A tryptophan on a short stretch of helix, beside the target's opening strand, marked the site we are considering. The target was a Txe/YoeB family addiction module toxin from Pediococcus parvulus. Every structure and binding outcome here was computed rather than measured.

The target sequence was: MIKSWYGDAWNDYVKWQTEDNKALKKINSLIKDIERHGSKGLGKSEILKSNYSGWYSKKLDKKNRLVYKIKDNILYIAECKNHYNG

The starting minibinder, 72 residues long, was: MKILELIIVIDPKKPMRVTVTVYRDDNGRVRARLRYSGNVTRAEAKEIARQILNLIDLEEEVKEAIRELIAQ

Here is the predicted structure of the unmutated complex.
Amino acid sequence: MIKSWYGDAWNDYVKWQTEDNKALKKINSLIKDIERHGSKGLGKSEILKSNYSGWYSKKLDKKNRLVYKIKDNILYIAECKNHYNG
Amino acid sequence: MKILELIIVIDPKKPMRVTVTVYRDDNGRVRARLRYSGNVTRAEAKEIARQILNLIDLEEEVKEAIRELIAQ
Repeated sequence: MIKSWYGDAWNDYVKWQTEDNKALKKINSLIKDIERHGSKGLGKSEILKSNYSGWYSKKLDKKNRLVYKIKDNILYIAECKNHYNG
Repeated sequence: MKILELIIVIDPKKPMRVTVTVYRDDNGRVRARLRYSGNVTRAEAKEIARQILNLIDLEEEVKEAIRELIAQ
């Protein structure tokens, strides 16, 4: 499956490698499951509204989520880490 | 024949993208292609290709093609 990452999501994904290896393993597992089963696989999925209308999310941990959609056999990933603005 | 295609959209409001494509050519050789657009520099695009090698589990033939791409 072709994967398309928003750049901010990709940068966060790269940072997980050194900041929290448990989170990296979780996101890799979720992505693999999404490629195999769509939104029905591991973890609870939610249909999002607002700026992400038509997108899904799956929880990574207490405050982080994977925001994604699948269209035409492409997995689009928009978010994998929550950023609070100061 | 495409083996892998990964697209990084650096800014969805601008045409700033990096695409790494790995494919088998008509001679059976595995090749990689790097495309980038907008204000993305070649160095930035190569860094994304490097990140793919470190983060994604790939067959050795695919890794070699990406390494050759980075060396250019």

The binder's first strand paired with the target's backbone through E5, I7 and V9. Binder I8 joined Q51, I52 and L55 of the first helix around that tryptophan, target W10. Each variant carried replacements in the incumbent, the best binder so far.

After I to A at position 48 and L to I at position 55, predicted affinity was lower. Binder I48 had grazed target W10, while L55 had rested against W10, Y13, V14 and Q17. The variant could not be placed reliably, so its contacts were unknown.

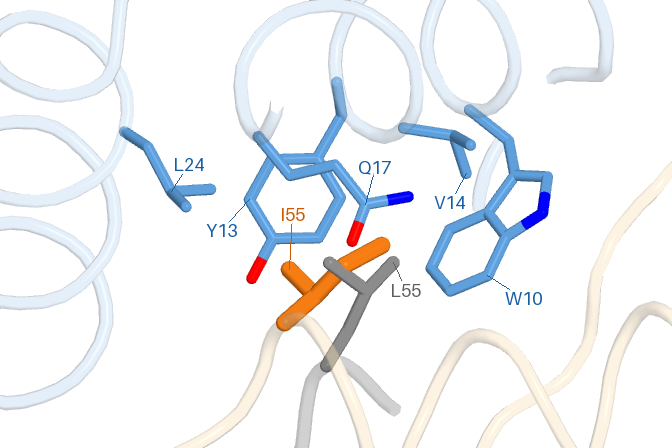
L to I at position 55, old side chain gray and new orange, with target W10, Y13, V14 and Q17 in blue. Throughout, dashed lines are the polar contacts of just the one model drawn; the text goes by what most predictions agree on, which may be fewer bonds.

Assessed with I to L at position 8 and I to A at position 48, the binder was predicted to underperform the incumbent. Strand residue I8 had leaned on target W5 and W10. No dependable pose emerged, though both replacements may have disturbed the fit around W10.

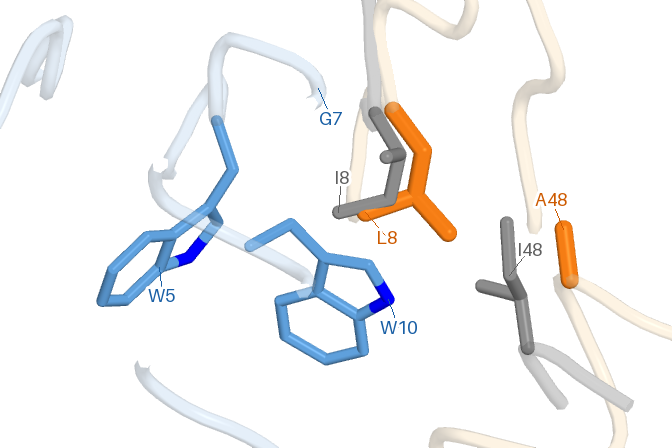
I to L at position 8 and I to A at position 48, with target W5, G7 and W10.

Once I to R at position 52 and L to I at position 55 were introduced, the binder was expected to bind far more loosely. Its placement was uncertain, but charged arginine plausibly suited target W10 less well than the nonpolar isoleucine had.

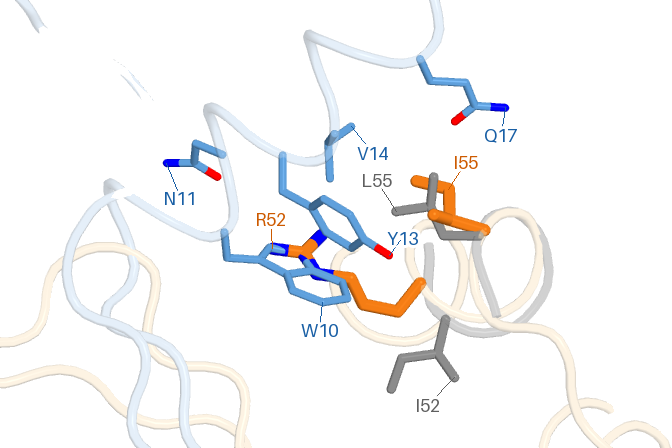
I to R at position 52 and L to I at position 55, overlaid on the earlier pose, with target W10, N11 and Y13.

With L to F at position 6, I to F at position 8 and I to L at position 52 in place, predicted binding fell sharply. Binder L6 had brushed target K3 and W5, while I8 and I52 had both met W10. Two new rings may have crowded the strand, although no trustworthy pose could confirm it.

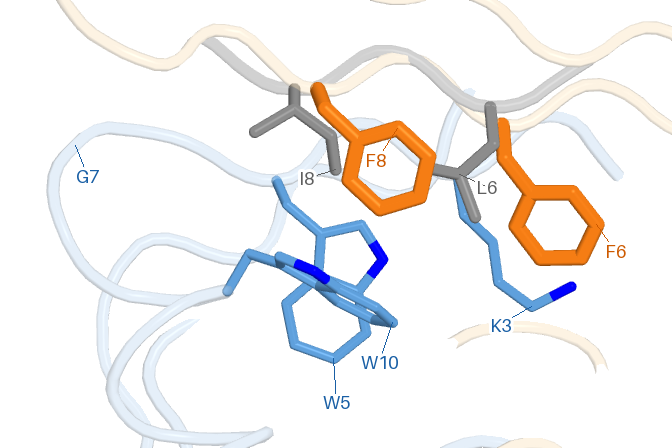
L to F at position 6 and I to F at position 8, with target K3, W5 and W10.

As for I to G at position 8 and Q to L at position 51, modelled binding suffered badly. The pose was unresolved. Glycine removed a side chain that had touched target W5 and W10, and leucine lacked the amide of Q51, which had hydrogen-bonded to W10. Either loss could have mattered.

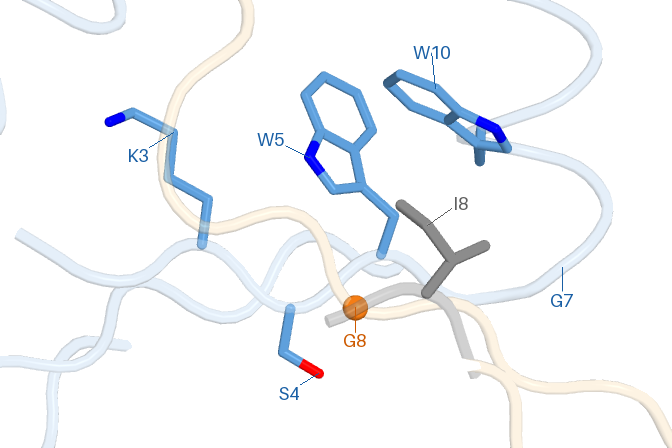
I to G at position 8, with target S4, W5 and W10.

Predicted binding after I to S at position 7 and L to K at position 55 deteriorated greatly. Binder I7 had lain against target S4, and L55 against the target helix. No clear arrangement emerged; polar replacements may have weakened both contacts.

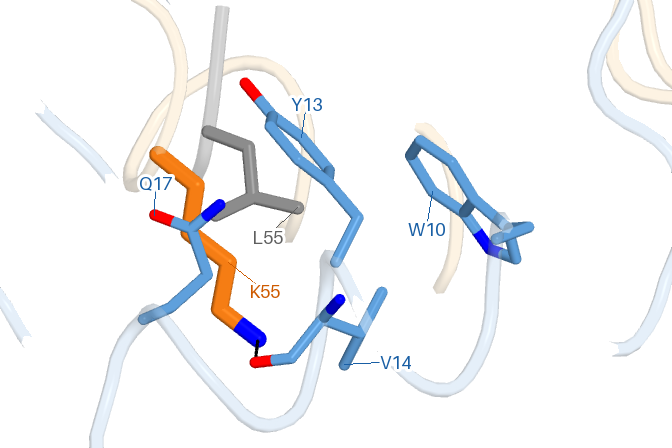
L to K at position 55, with target W10, Y13, V14 and Q17.

After I to M at position 7 and I to R at position 52, computed affinity was far lower. Methionine could in principle have kept I7's backbone bonds to target K3 and W5. Arginine beside target W10 was again suspect, but it was never tested alone, and the pose was doubtful.

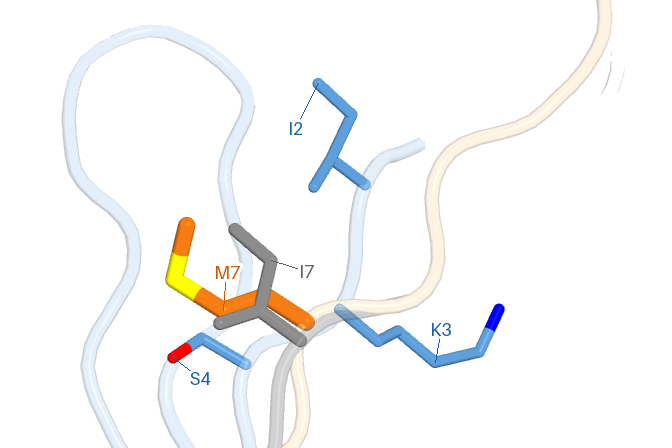
I to M at position 7, overlaid on the earlier pose, with target I2, K3 and S4.

Assessed with Q to L at position 51 and L to S at position 55, the binder trailed the incumbent in predicted binding. Both original residues had covered target W10 and V14. Small, polar serine may have left that surface exposed, though the new contacts could not be established.

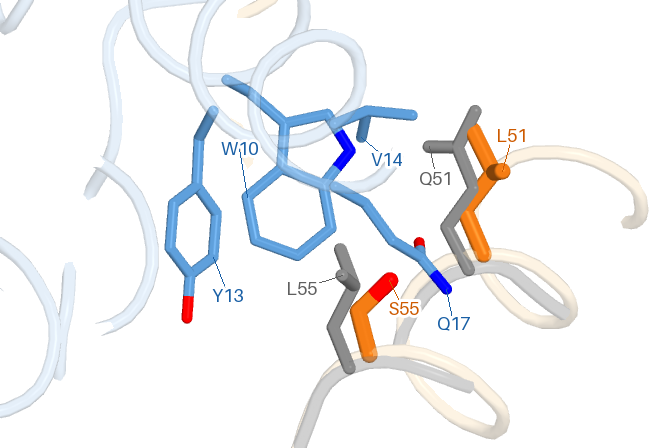
Q to L at position 51 and L to S at position 55, overlaid on the earlier pose, with target W10, Y13 and V14.

Once I to L at position 10 and I to M at position 56 were introduced, the binder was predicted to bind more tightly, and it became the incumbent. Position 10 still only skimmed target G7. In the loop, where I56 had made no lasting contact, M56 lightly reached target K3, Y13 and N28. Binder I7 also gained target I2. Methionine's flexible reach may have helped, but the replacements were not separated.

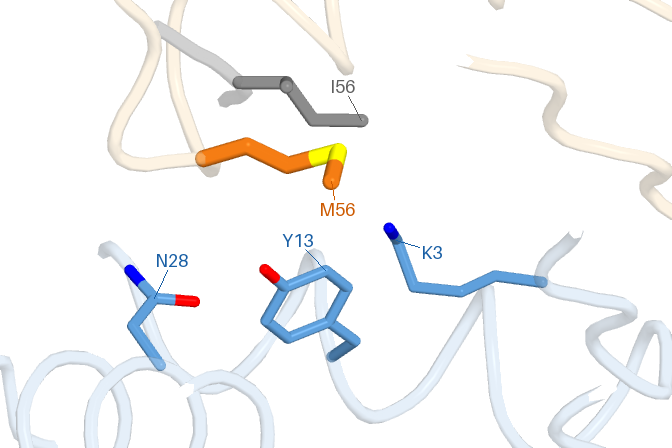
I to M at position 56, with target K3, Y13 and N28.

With L to Y at position 4, E to L at position 5 and L to F at position 55 in place, predicted binding fell steeply. Position 4 lost its faint touch on target K3, whose backbone partners switched from binder positions 5 and 7 to 6 and 8. F55 kept target Y13, V14 and Q17 but lost the incumbent's contacts with W10 and L24, perhaps because its ring fitted poorly.

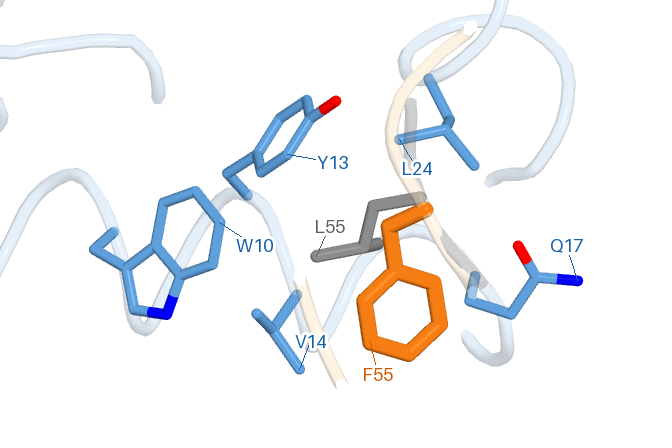
L to F at position 55, with target W10, Y13, Q17 and L24.

As for L to V at position 6 and L to T at position 55, modelled binding improved, and both were carried forward. V6 touched target K3 more lightly than leucine had. T55 gave up target W10, V14 and L24 but hydrogen-bonded to Q17, which lost its bond to binder N54. Meanwhile binder M56 settled onto target K3 and W10, and binder D57 onto N28. The small, hydroxyl-bearing threonine may have let the loop approach.

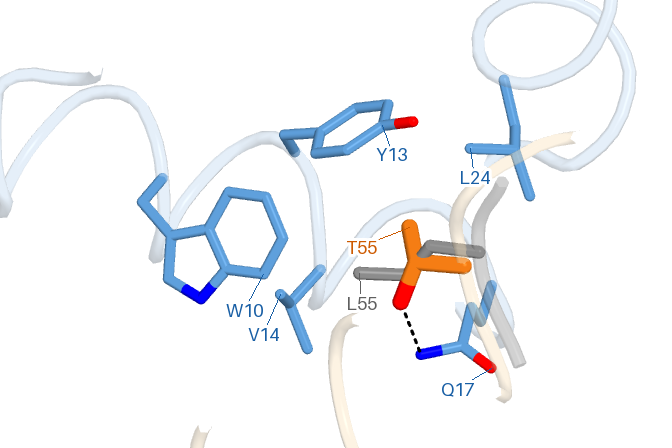
L to T at position 55, with target W10, Y13 and Q17.

Predicted binding after E to M at position 5, Q to Y at position 51 and D to T at position 57 deteriorated severely. The binder sat differently, with M5 on target Y6, Y51 on target I2, and T57 just reaching target K71 and Y76. Losing Q51's hydrogen bond to target W10 and D57's salt bridge to target K32 may have unseated it.

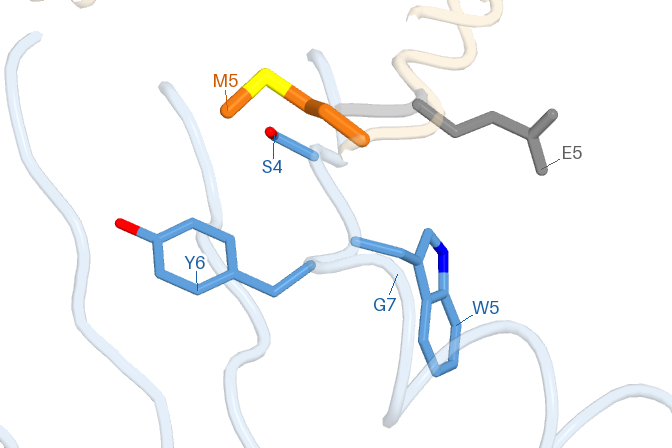
E to M at position 5, the old binder overlaid on the new pose, with target S4, W5 and Y6.

After D to L at position 25 and E to D at position 61, predicted affinity was about the same, and the incumbent stayed. These positions, in the second strand and second helix, had no persistent target contact before or after.

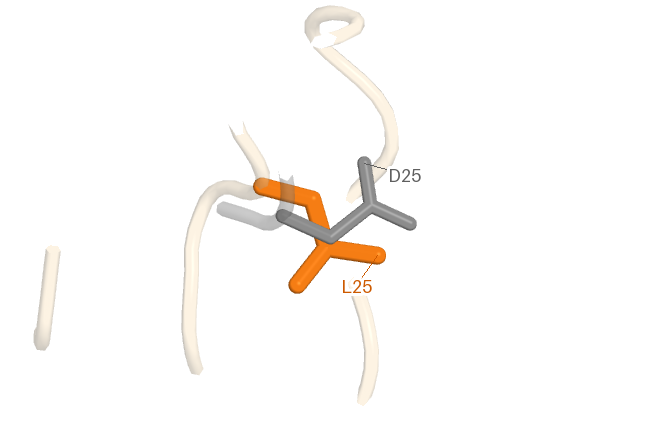
D to L at position 25, with no target residue near enough to draw.

Assessed with I to L at position 8 and T to M at position 55, the binder was predicted to underperform the incumbent by a wide margin. L8 kept target W10 but lost W5. M55 reached W10 and V14 but forfeited the hydrogen bonds to Q17 and N28. Binder Q51 and M56 both lost packing against W10, suggesting that the longer side chain displaced its neighbours.

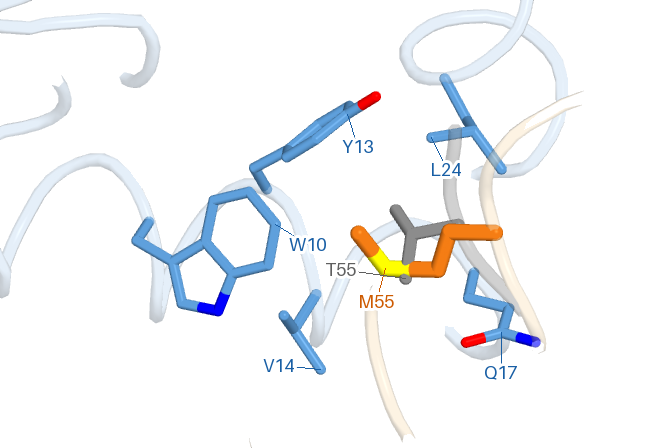
T to M at position 55, with target W10, Y13, V14 and Q17.

Once P to G at position 15, S to R at position 37 and I to L at position 66 were introduced, the binder was expected to bind more tightly, and it became the incumbent. These sites, in the second strand, third strand and second helix, never held the target steadily, so their contacts did not explain the gain. Elsewhere, binder V6 took over E5's contact with target I2 and backbone bond to K3, while E5 formed a salt bridge with K3.

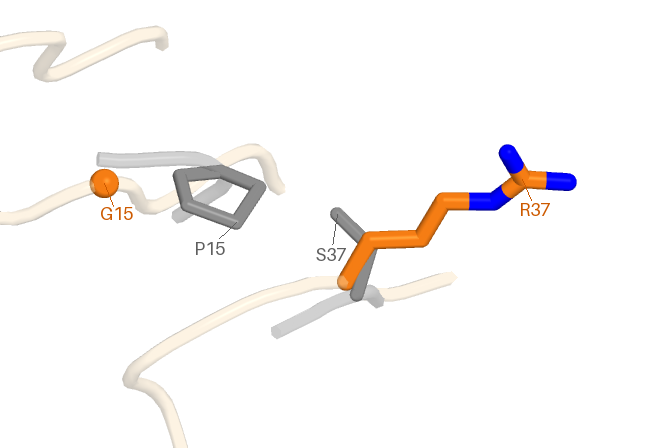
P to G at position 15 and S to R at position 37, with no target residue near enough to draw.

With E to D at position 5 and L to A at position 10 in place, predicted binding fell. D5 kept the salt bridge to target K3 but lay near target E35, possibly repelling it. A10 kept the backbone bonds to target W5 and G7, though its smaller side chain may also have cost something.

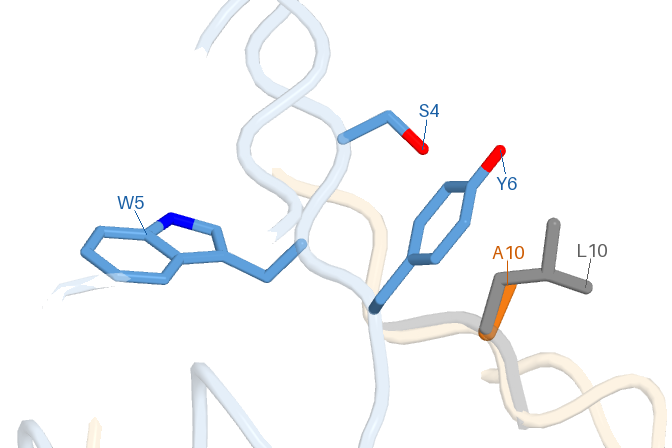
L to A at position 10, with target S4, W5 and Y6.

The best design, predicted to bind far better than the start and with a confidently modelled interface, carried V6, L10, G15, R37, T55, M56 and L66: MKILEVIIVLDPKKGMRVTVTVYRDDNGRVRARLRYRGNVTRAEAKEIARQILNTMDLEEEVKEALRELIAQ

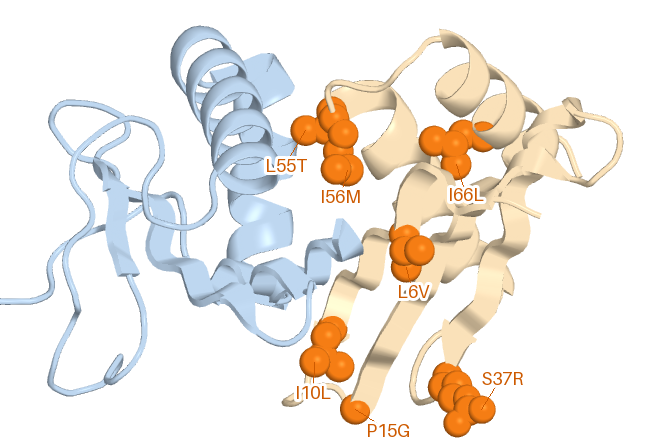
The final complex, target pale blue and binder pale orange, with side chains changed from the start as orange spheres.

So what did this target want? The predictions favored a binder strand pairing through positions 6, 8 and 10 with target K3, W5 and G7, with isoleucine retained at 8. Around target W10 they favored nonpolar V9, I52 and M56 alongside hydrogen-bonding Q51, and at 55 a threonine bonding to target Q17. Binder E5, K13 and D57 supplied opposite charges for target K3, D8 and K32. They disfavored variants with arginine at 52, leucine or tyrosine at 51, or phenylalanine, methionine or lysine at 55, although each of those came with other replacements.